Designing a minibinder against a STAS domain

The target was a STAS domain-containing protein from Alphaproteobacteria: MSVRLNGNVIVLEGPCRVEDAEPLLGWLQADGSRVVELTAVEHLHTAVVQVLMALRPGIRGTGNDAFVRDWIVPALTTPEPADTMTQEG

The starting binder had 84 residues: SLAAIAALRNMVRVYRINARGPEHGYEIPKEVLDKAEEVRKALRNGTVTKRLAKEFVRVVREYHGGYLSRLLDAYDREIDKLPD

Structure prediction before any mutation:
Amino acid sequence: MSVRLNGNVIVLEGPCRVEDAEPLLGWLQADGSRVVELTAVEHLHTAVVQVLMALRPGIRGTGNDAFVRDWIVPALTTPEPADTMTQEG
Amino acid sequence: SLAAIAALRNMVRVYRINARGPEHGYEIPKEVLDKAEEVRKALRNGTVTKRLAKEFVRVVREYHGGYLSRLLDAYDREIDKLPD
Repeated sequence: MSVRLNGNVIVLEGPCRVEDAEPLLGWLQADGSRVVELTAVEHLHTAVVQVLMALRPGIRGTGNDAFVRDWIVPALTTPEPADTMTQEG
Repeated sequence: SLAAIAALRNMVRVYRINARGPEHGYEIPKEVLDKAEEVRKALRNGTVTKRLAKEFVRVVREYHGGYLSRLLDAYDREIDKLPD
């Protein structure tokens, strides 16, 4: 199972596929204080990323994959890339 | 509506990011990427219309085969608030 609820933590692990998007959405909508744990994640389908981007829950961990760590997690931990709006110039 | 604009911006951002991945880039249909670029330009120029936004949602819904329906239904409701 690539998505599961453990108390107030939603754990994503391994390959998170398109069908994981709706359970994830349901759990985040039910309790907006829930945190999403990514430490064991290997892959995030774009549908899962769409849910995370829309709800922007607290994120814990960065995953095992360089693309998730370097591109997806930073996008989820800020409202948008801030290099044009918050950069002191 | 600010909520509708935020929804469109979020959807576009996901496809722009995921297109950078080697596996994800070829997985995303050209039709989805082209529509996302059209929406991105409209967002930048302040010219987004309800009609364009609904077309984007429809293309995204087709791509995901119903697995994102609840989120897209919520987006559709916010998009209905846009002037057209």

The site centred on the target helix carrying Thr46, Ala47, Gln50 and Met53, flanked by aromatic Phe67 and Trp71 and by a partly acidic patch of Val18, Glu19 and Glu22. The binder's first helix spanned the central helix and Trp71, while its third and fourth helices and their connecting loop covered Ala47 and the acidic patch. All structures and binding effects described here, however plausible, were computed rather than measured.

Each design was compared with the parent sequence, meaning the best one so far. Mutated residues always belong to the binder, and the partners they touch to the target.

The first design was Asn10Pro/Val14Thr/His64Tyr. In helix 1, Asn10 had touched Met53, and Val14 had touched Val49, Gln50 and Met53; His64 in helix 3 had rested on Ala47. The design ranked worse. Thr14 hydrogen-bonded to Gln50 but left Met53, Tyr64 met His45, and binder Met11 lost its backbone hydrogen bond to Gln50. Proline, lacking an amide hydrogen, may have disturbed the helix in this setting.

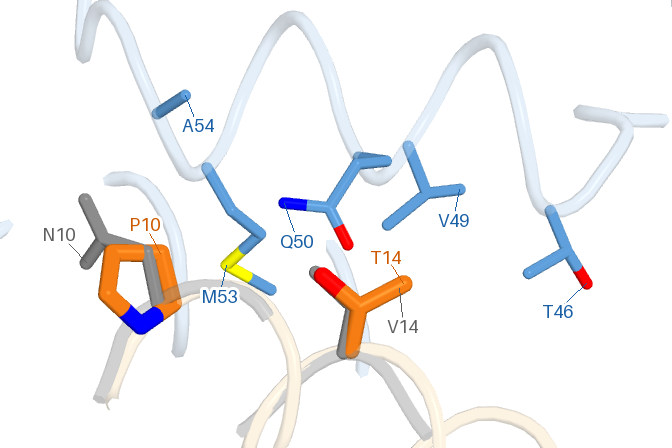
Val14Thr and Asn10Pro near target Val49, Gln50 and Met53, with old side chains gray, new ones orange and target residues blue. Dashes in these pictures mark polar contacts in a single prediction; some don't hold up in repeat predictions, and the text doesn't count them.

In Arg20Lys/Glu27Pro/Leu71Val, Arg20 of helix 1 had lain against Trp71, loop residue Glu27 had grazed His45, and Leu71 of helix 4 had covered Gln50 and Ala54. Predicted binding was reduced. Lys20 kept Trp71, but Val71 shifted to Leu25 and binder Ser69 lost its backbone hydrogen bond to Glu22, suggesting that helix 4 sat less well.

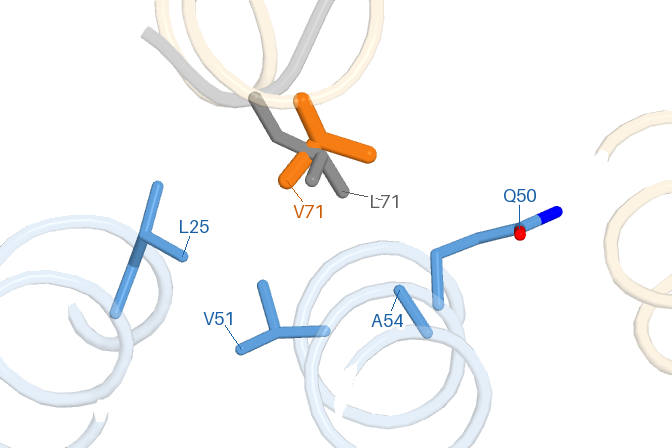
Leu71Val beside target Leu25, Gln50 and Ala54.

Arg20Ile/Leu68Asn/Ser69Lys replaced the arginine on Trp71, a loop leucine on Ala47 and Gln50, and the serine bonded to Glu22. The result was a predicted loss. Ile20 added Phe67, and both Asn68 and Lys69 made backbone hydrogen bonds to Glu22. Placing polar asparagine against Ala21 and Ala47 may have cost more than these contacts returned.

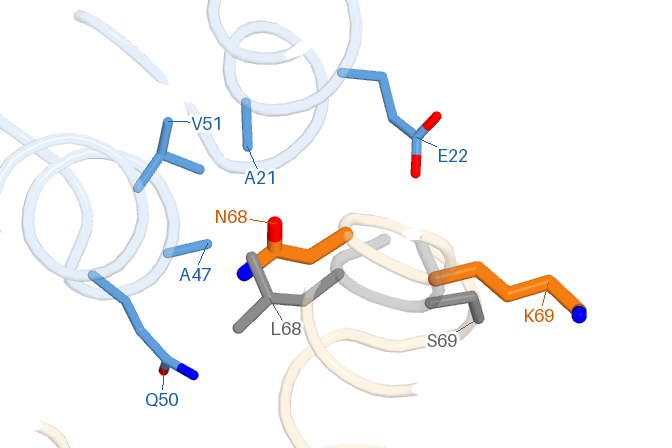
Leu68Asn and Ser69Lys with target Ala21, Glu22 and Ala47.

Asn10Leu/Arg20Leu/Tyr63Ile altered the contacts with Met53 and Trp71, along with a helix 3 tyrosine that had brushed Thr46. It was predicted to bind more weakly. Both leucines kept the old partners, but Ile63 and binder Asn18 came away from Thr46, which possibly loosened the centre.

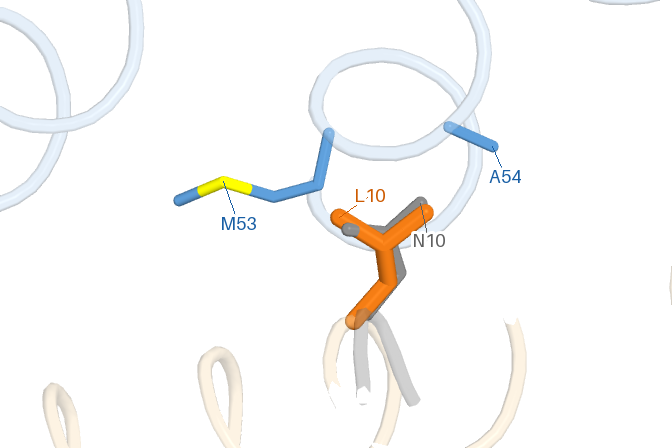
Asn10Leu next to target Met53 and Ala54.

Val14Thr/Asn18Thr/Glu27Asn changed the valine on the central helix, a helix 1 asparagine on Thr46, and the glutamate near His45. Predicted binding was essentially unchanged. Thr14 gave up Met53, while Thr18 touched Thr46 and Val49, and binder Tyr15, Ile17 and Tyr26 found new contacts. Gains and losses apparently balanced, and the parent sequence stayed.

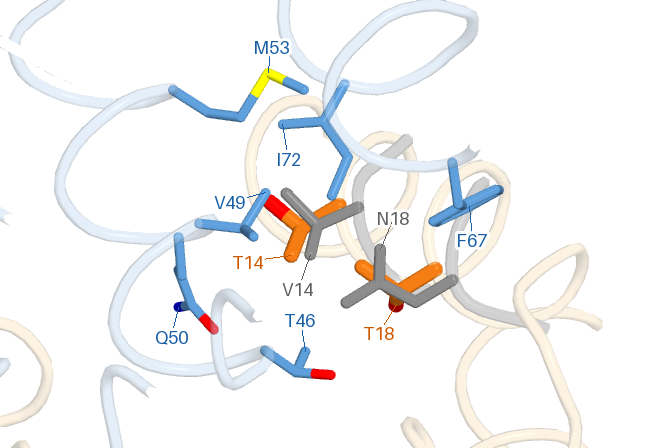
Val14Thr and Asn18Thr facing target Thr46, Val49 and Gln50.

Asn10Pro/His64Tyr/Tyr67Ser involved the residues on Met53 and Ala47, plus a loop tyrosine on Val18 and Glu19. It ranked far worse. The binder could not be placed reliably, so contacts offered no explanation.

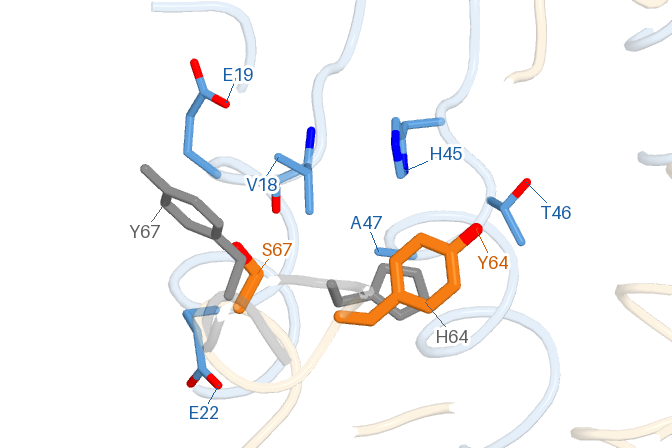
Tyr67Ser and His64Tyr with target Val18, Glu19 and Ala47.

In Met11Leu/Glu27Lys/Leu71Lys, Met11 of helix 1 had held Gln50 through packing and a backbone hydrogen bond, Glu27 had skimmed His45, and Leu71 had met Gln50 and Ala54. A large predicted loss followed, with no dependable binding geometry. A charge at position 71, near nonpolar target surface, was one possible cause.

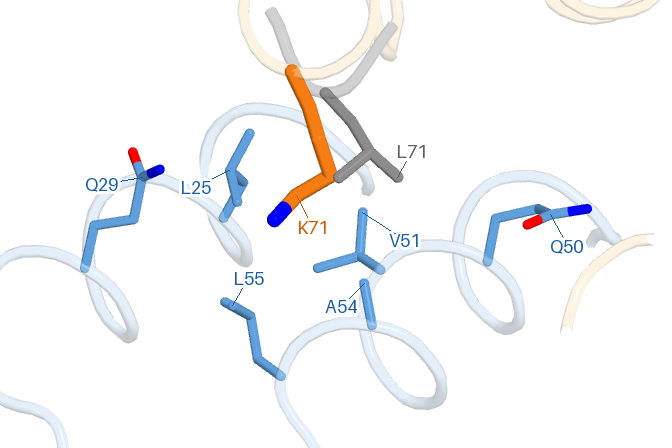
Leu71Lys, laid onto the parent's pose, near target Leu25, Gln50 and Ala54.

Ala6Arg/Val14Thr/His64Tyr changed a helix 1 alanine with no steady partner, the valine on Val49, Gln50 and Met53, and the histidine on Ala47. Predicted binding improved, and this became the parent sequence. Tyr64 spread across Val18, His45, Ala47 and Gln50 and hydrogen-bonded to Gln50, as its larger ring and hydroxyl allow. Thr14 kept Val49 and Gln50, and Arg6 stayed free. The tyrosine probably helped, but only in context: the first design shared Thr14 and Tyr64, differing just at positions 6 and 10.

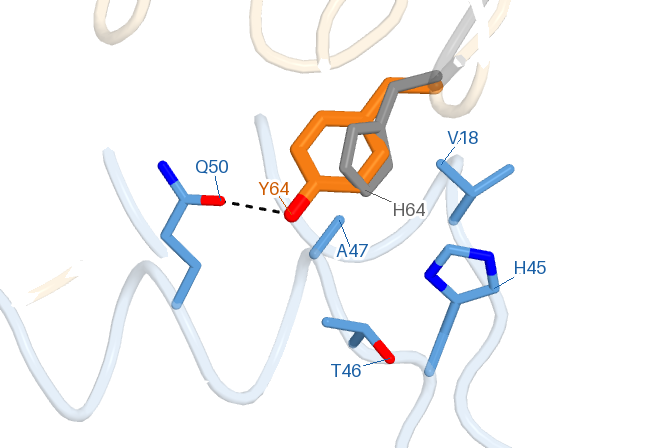
His64Tyr among target Val18, His45, Ala47 and Gln50.

Arg9Lys/Tyr63Gln/Ser69Thr came next. In the new parent sequence, Arg9 of helix 1 had grazed Thr84 and Met85, Tyr63 had leaned on His45, and Ser69 had brushed Glu22. Predicted binding was sharply reduced. Gln63 left His45 and only skimmed Thr46, while binder Tyr64 exchanged Val18 for Thr46. The ring at 63 may have supported this part of the interface.

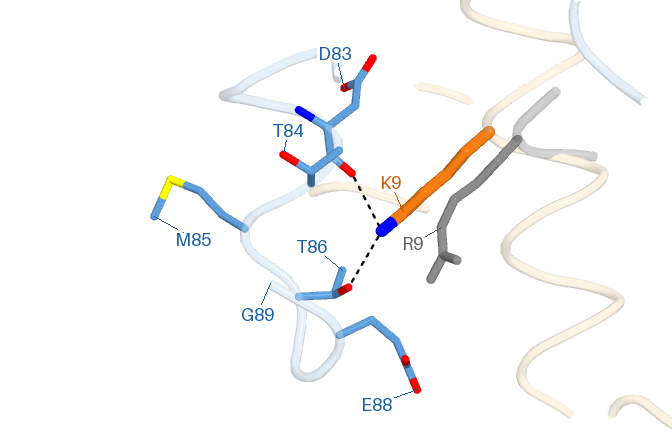
Arg9Lys near target Thr84 and Met85.

Arg20Trp/Tyr63Glu/Leu72Arg replaced the arginine on Phe67 and Trp71, the tyrosine on His45, and a helix 4 leucine just reaching Gln50. The mutations were predicted to destabilize the complex greatly. No trustworthy arrangement emerged, leaving the cause uncertain, though two new charges in place of largely nonpolar side chains could have disrupted packing.

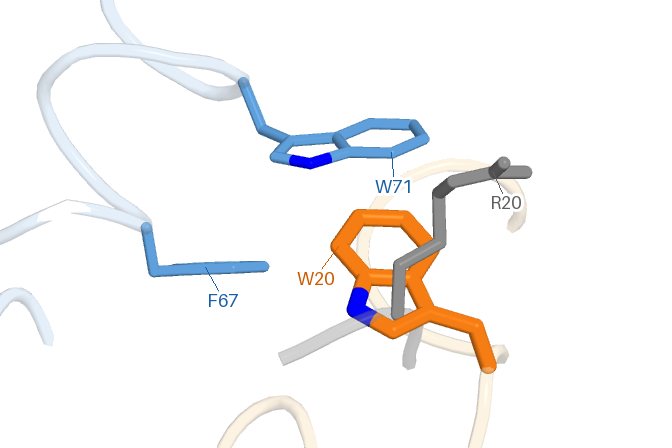
Arg20Trp with target Phe67 and Trp71.

In Arg9Tyr/Arg20Phe/Tyr67Lys, the old residues had respectively grazed Thr84 and Met85, lain on the aromatic pair, and covered Val18 and Glu19. The design ranked far worse. Its position on the target was too uncertain to trace the loss to any contact.

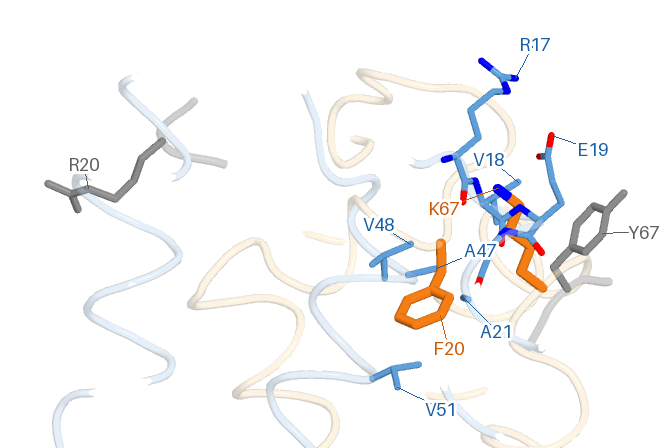
Arg20Phe and Tyr67Lys, laid onto the parent's pose, with target Val18, Glu19 and Ala47.

Tyr63His/Tyr67Lys/Leu71Trp changed the tyrosine on His45, the tyrosine on Val18 and Glu19, and a leucine now only lightly touching Leu25 and Gln50. It was predicted to bind more weakly. Yet His63 added Thr46, Lys67 added Glu22, and Trp71 covered Leu25, Gln50, Val51 and Ala54. Losses elsewhere may have mattered more: binder His24 lost its hydrogen bond to His43, and binder Tyr64 left Val18.

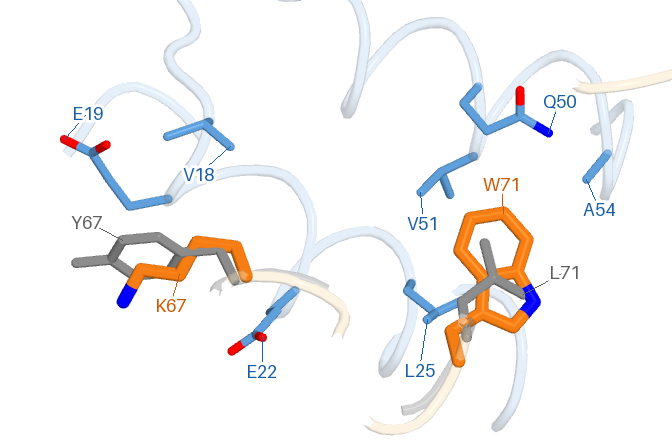
Tyr67Lys and Leu71Trp beside target Glu19, Glu22, Leu25 and Val51.

In Tyr15Phe/Asn18Thr/Val48Ile, Tyr15 of helix 1 had touched Thr46, Asn18 had hydrogen-bonded to Thr46 and touched Val49, and loop residue Val48 had no steady partner. This was a predicted gain, and the design became the parent sequence. Phe15 and Thr18 stayed on Thr46, preserving the hydrogen bond, and Ile48 remained off the target. Binder His24 now bonded to His43 through backbone, and binder Tyr26 packed against His43 and bonded to the backbone of Leu44. The benefit may therefore have been indirect, through a better seated loop.

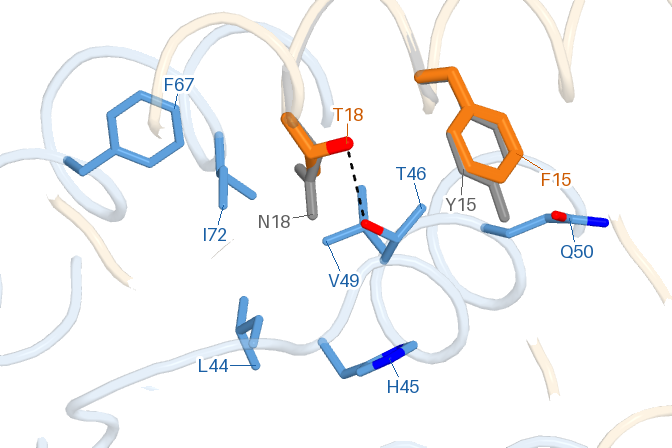
Asn18Thr and Tyr15Phe around target Leu44, Thr46 and Val49.

In Arg9Asn/Tyr64His/Ala74Glu, Arg9 had rested on Ala82, Tyr64 had covered His45 through Ala47 and bonded to Gln50, and Ala74 of helix 4 had been free. Predicted binding was reduced. His64 kept the hydrogen bond but packed only against Ala47, Asn9 lost contact, and Glu74 scarcely reached Gln29. This suggested that tyrosine's broad packing mattered, although its effect was not isolated.

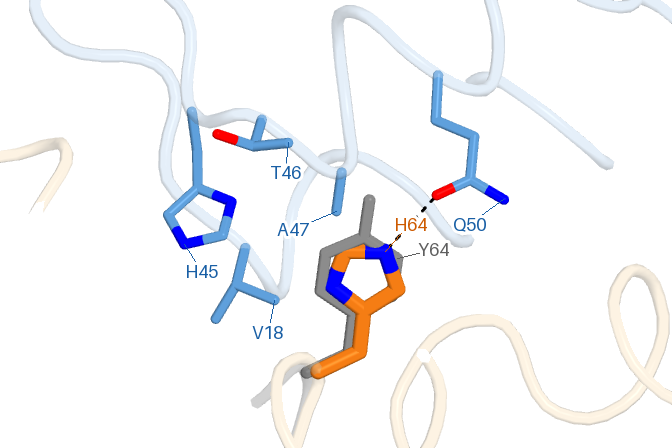
Tyr64His against target His45, Thr46, Ala47 and Gln50.

Asn10Pro/Val59Ala/Tyr67Ser altered an asparagine grazing Met53, Ala54 and Glu80, a helix 3 valine without a partner, and the tyrosine on Val18, Glu19 and Glu22. It ranked about the same and was not carried forward. Pro10 settled on Met53, and Ser67 hydrogen-bonded to the backbone of Val18, perhaps compensating for the missing ring. Two mutations from earlier losing designs were thus tolerated here.

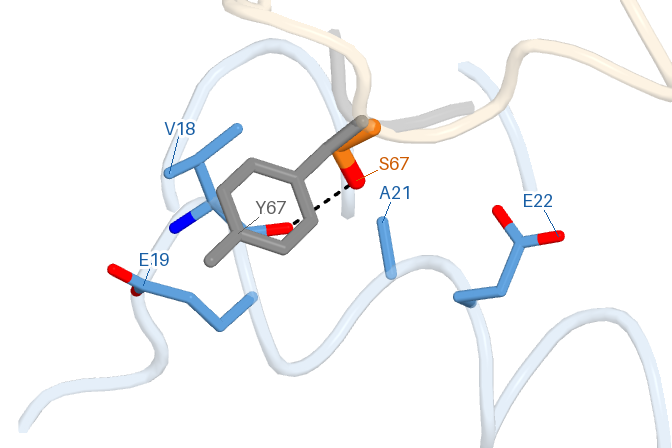
Tyr67Ser near target Val18, Glu19 and Glu22.

In Phe15Leu/Tyr26Leu/Leu68Phe, Phe15 had touched Thr46, loop residue Tyr26 had engaged His43, Leu44 and Phe67, and Leu68 had nestled among Ala21, Leu25, Ala47 and Val51. The mutations were predicted to destabilize the complex. Leu15 kept Thr46 and Phe68 spread further, but Leu26 lost contact and binder His24 lost its bond to His43. Release of that loop was a plausible cause.

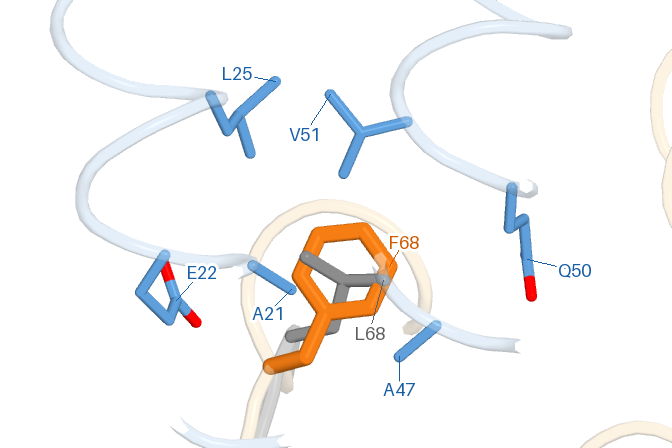
Leu68Phe among target Ala21, Leu25, Ala47 and Val51.

The best design overall carried Ala6Arg/Val14Thr/Tyr15Phe/Asn18Thr/Val48Ile/His64Tyr, ranked far better than the start, and had a confidently modelled interface: SLAAIRALRNMVRTFRITARGPEHGYEIPKEVLDKAEEVRKALRNGTITKRLAKEFVRVVREYYGGYLSRLLDAYDREIDKLPD

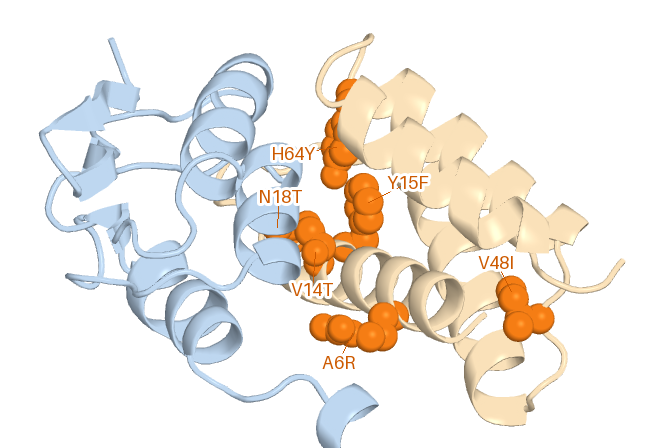
The final complex, with the target pale blue, the binder pale orange and side chains that differ from the start as orange spheres.

Because mutations always came in groups, lessons about single positions remained inferences. At the centre, the predictions favored binder tyrosines at 63 and 64, covering target His45 and Thr46, with Tyr64 hydrogen-bonding to Gln50. Compact threonines at 14 and 18 and phenylalanine at 15 surrounded target Thr46. Binder Leu68 suited the nonpolar pocket by target Leu25 and Val51, while position 67 accepted tyrosine or, in one setting, serine. On the aromatic flank, the favored binder placed Ile17 and Arg20 against target Trp71, with His24 and Tyr26 hydrogen-bonding to the target's His43 and Leu44.

The predictions disfavored every design that replaced binder Arg20, Tyr63, Leu68 or Leu71, put lysine at 67, or removed the ring at 26. Bulkier side chains at 68 and 71 added contacts without a predicted gain, so leucine remained the preferred choice at both.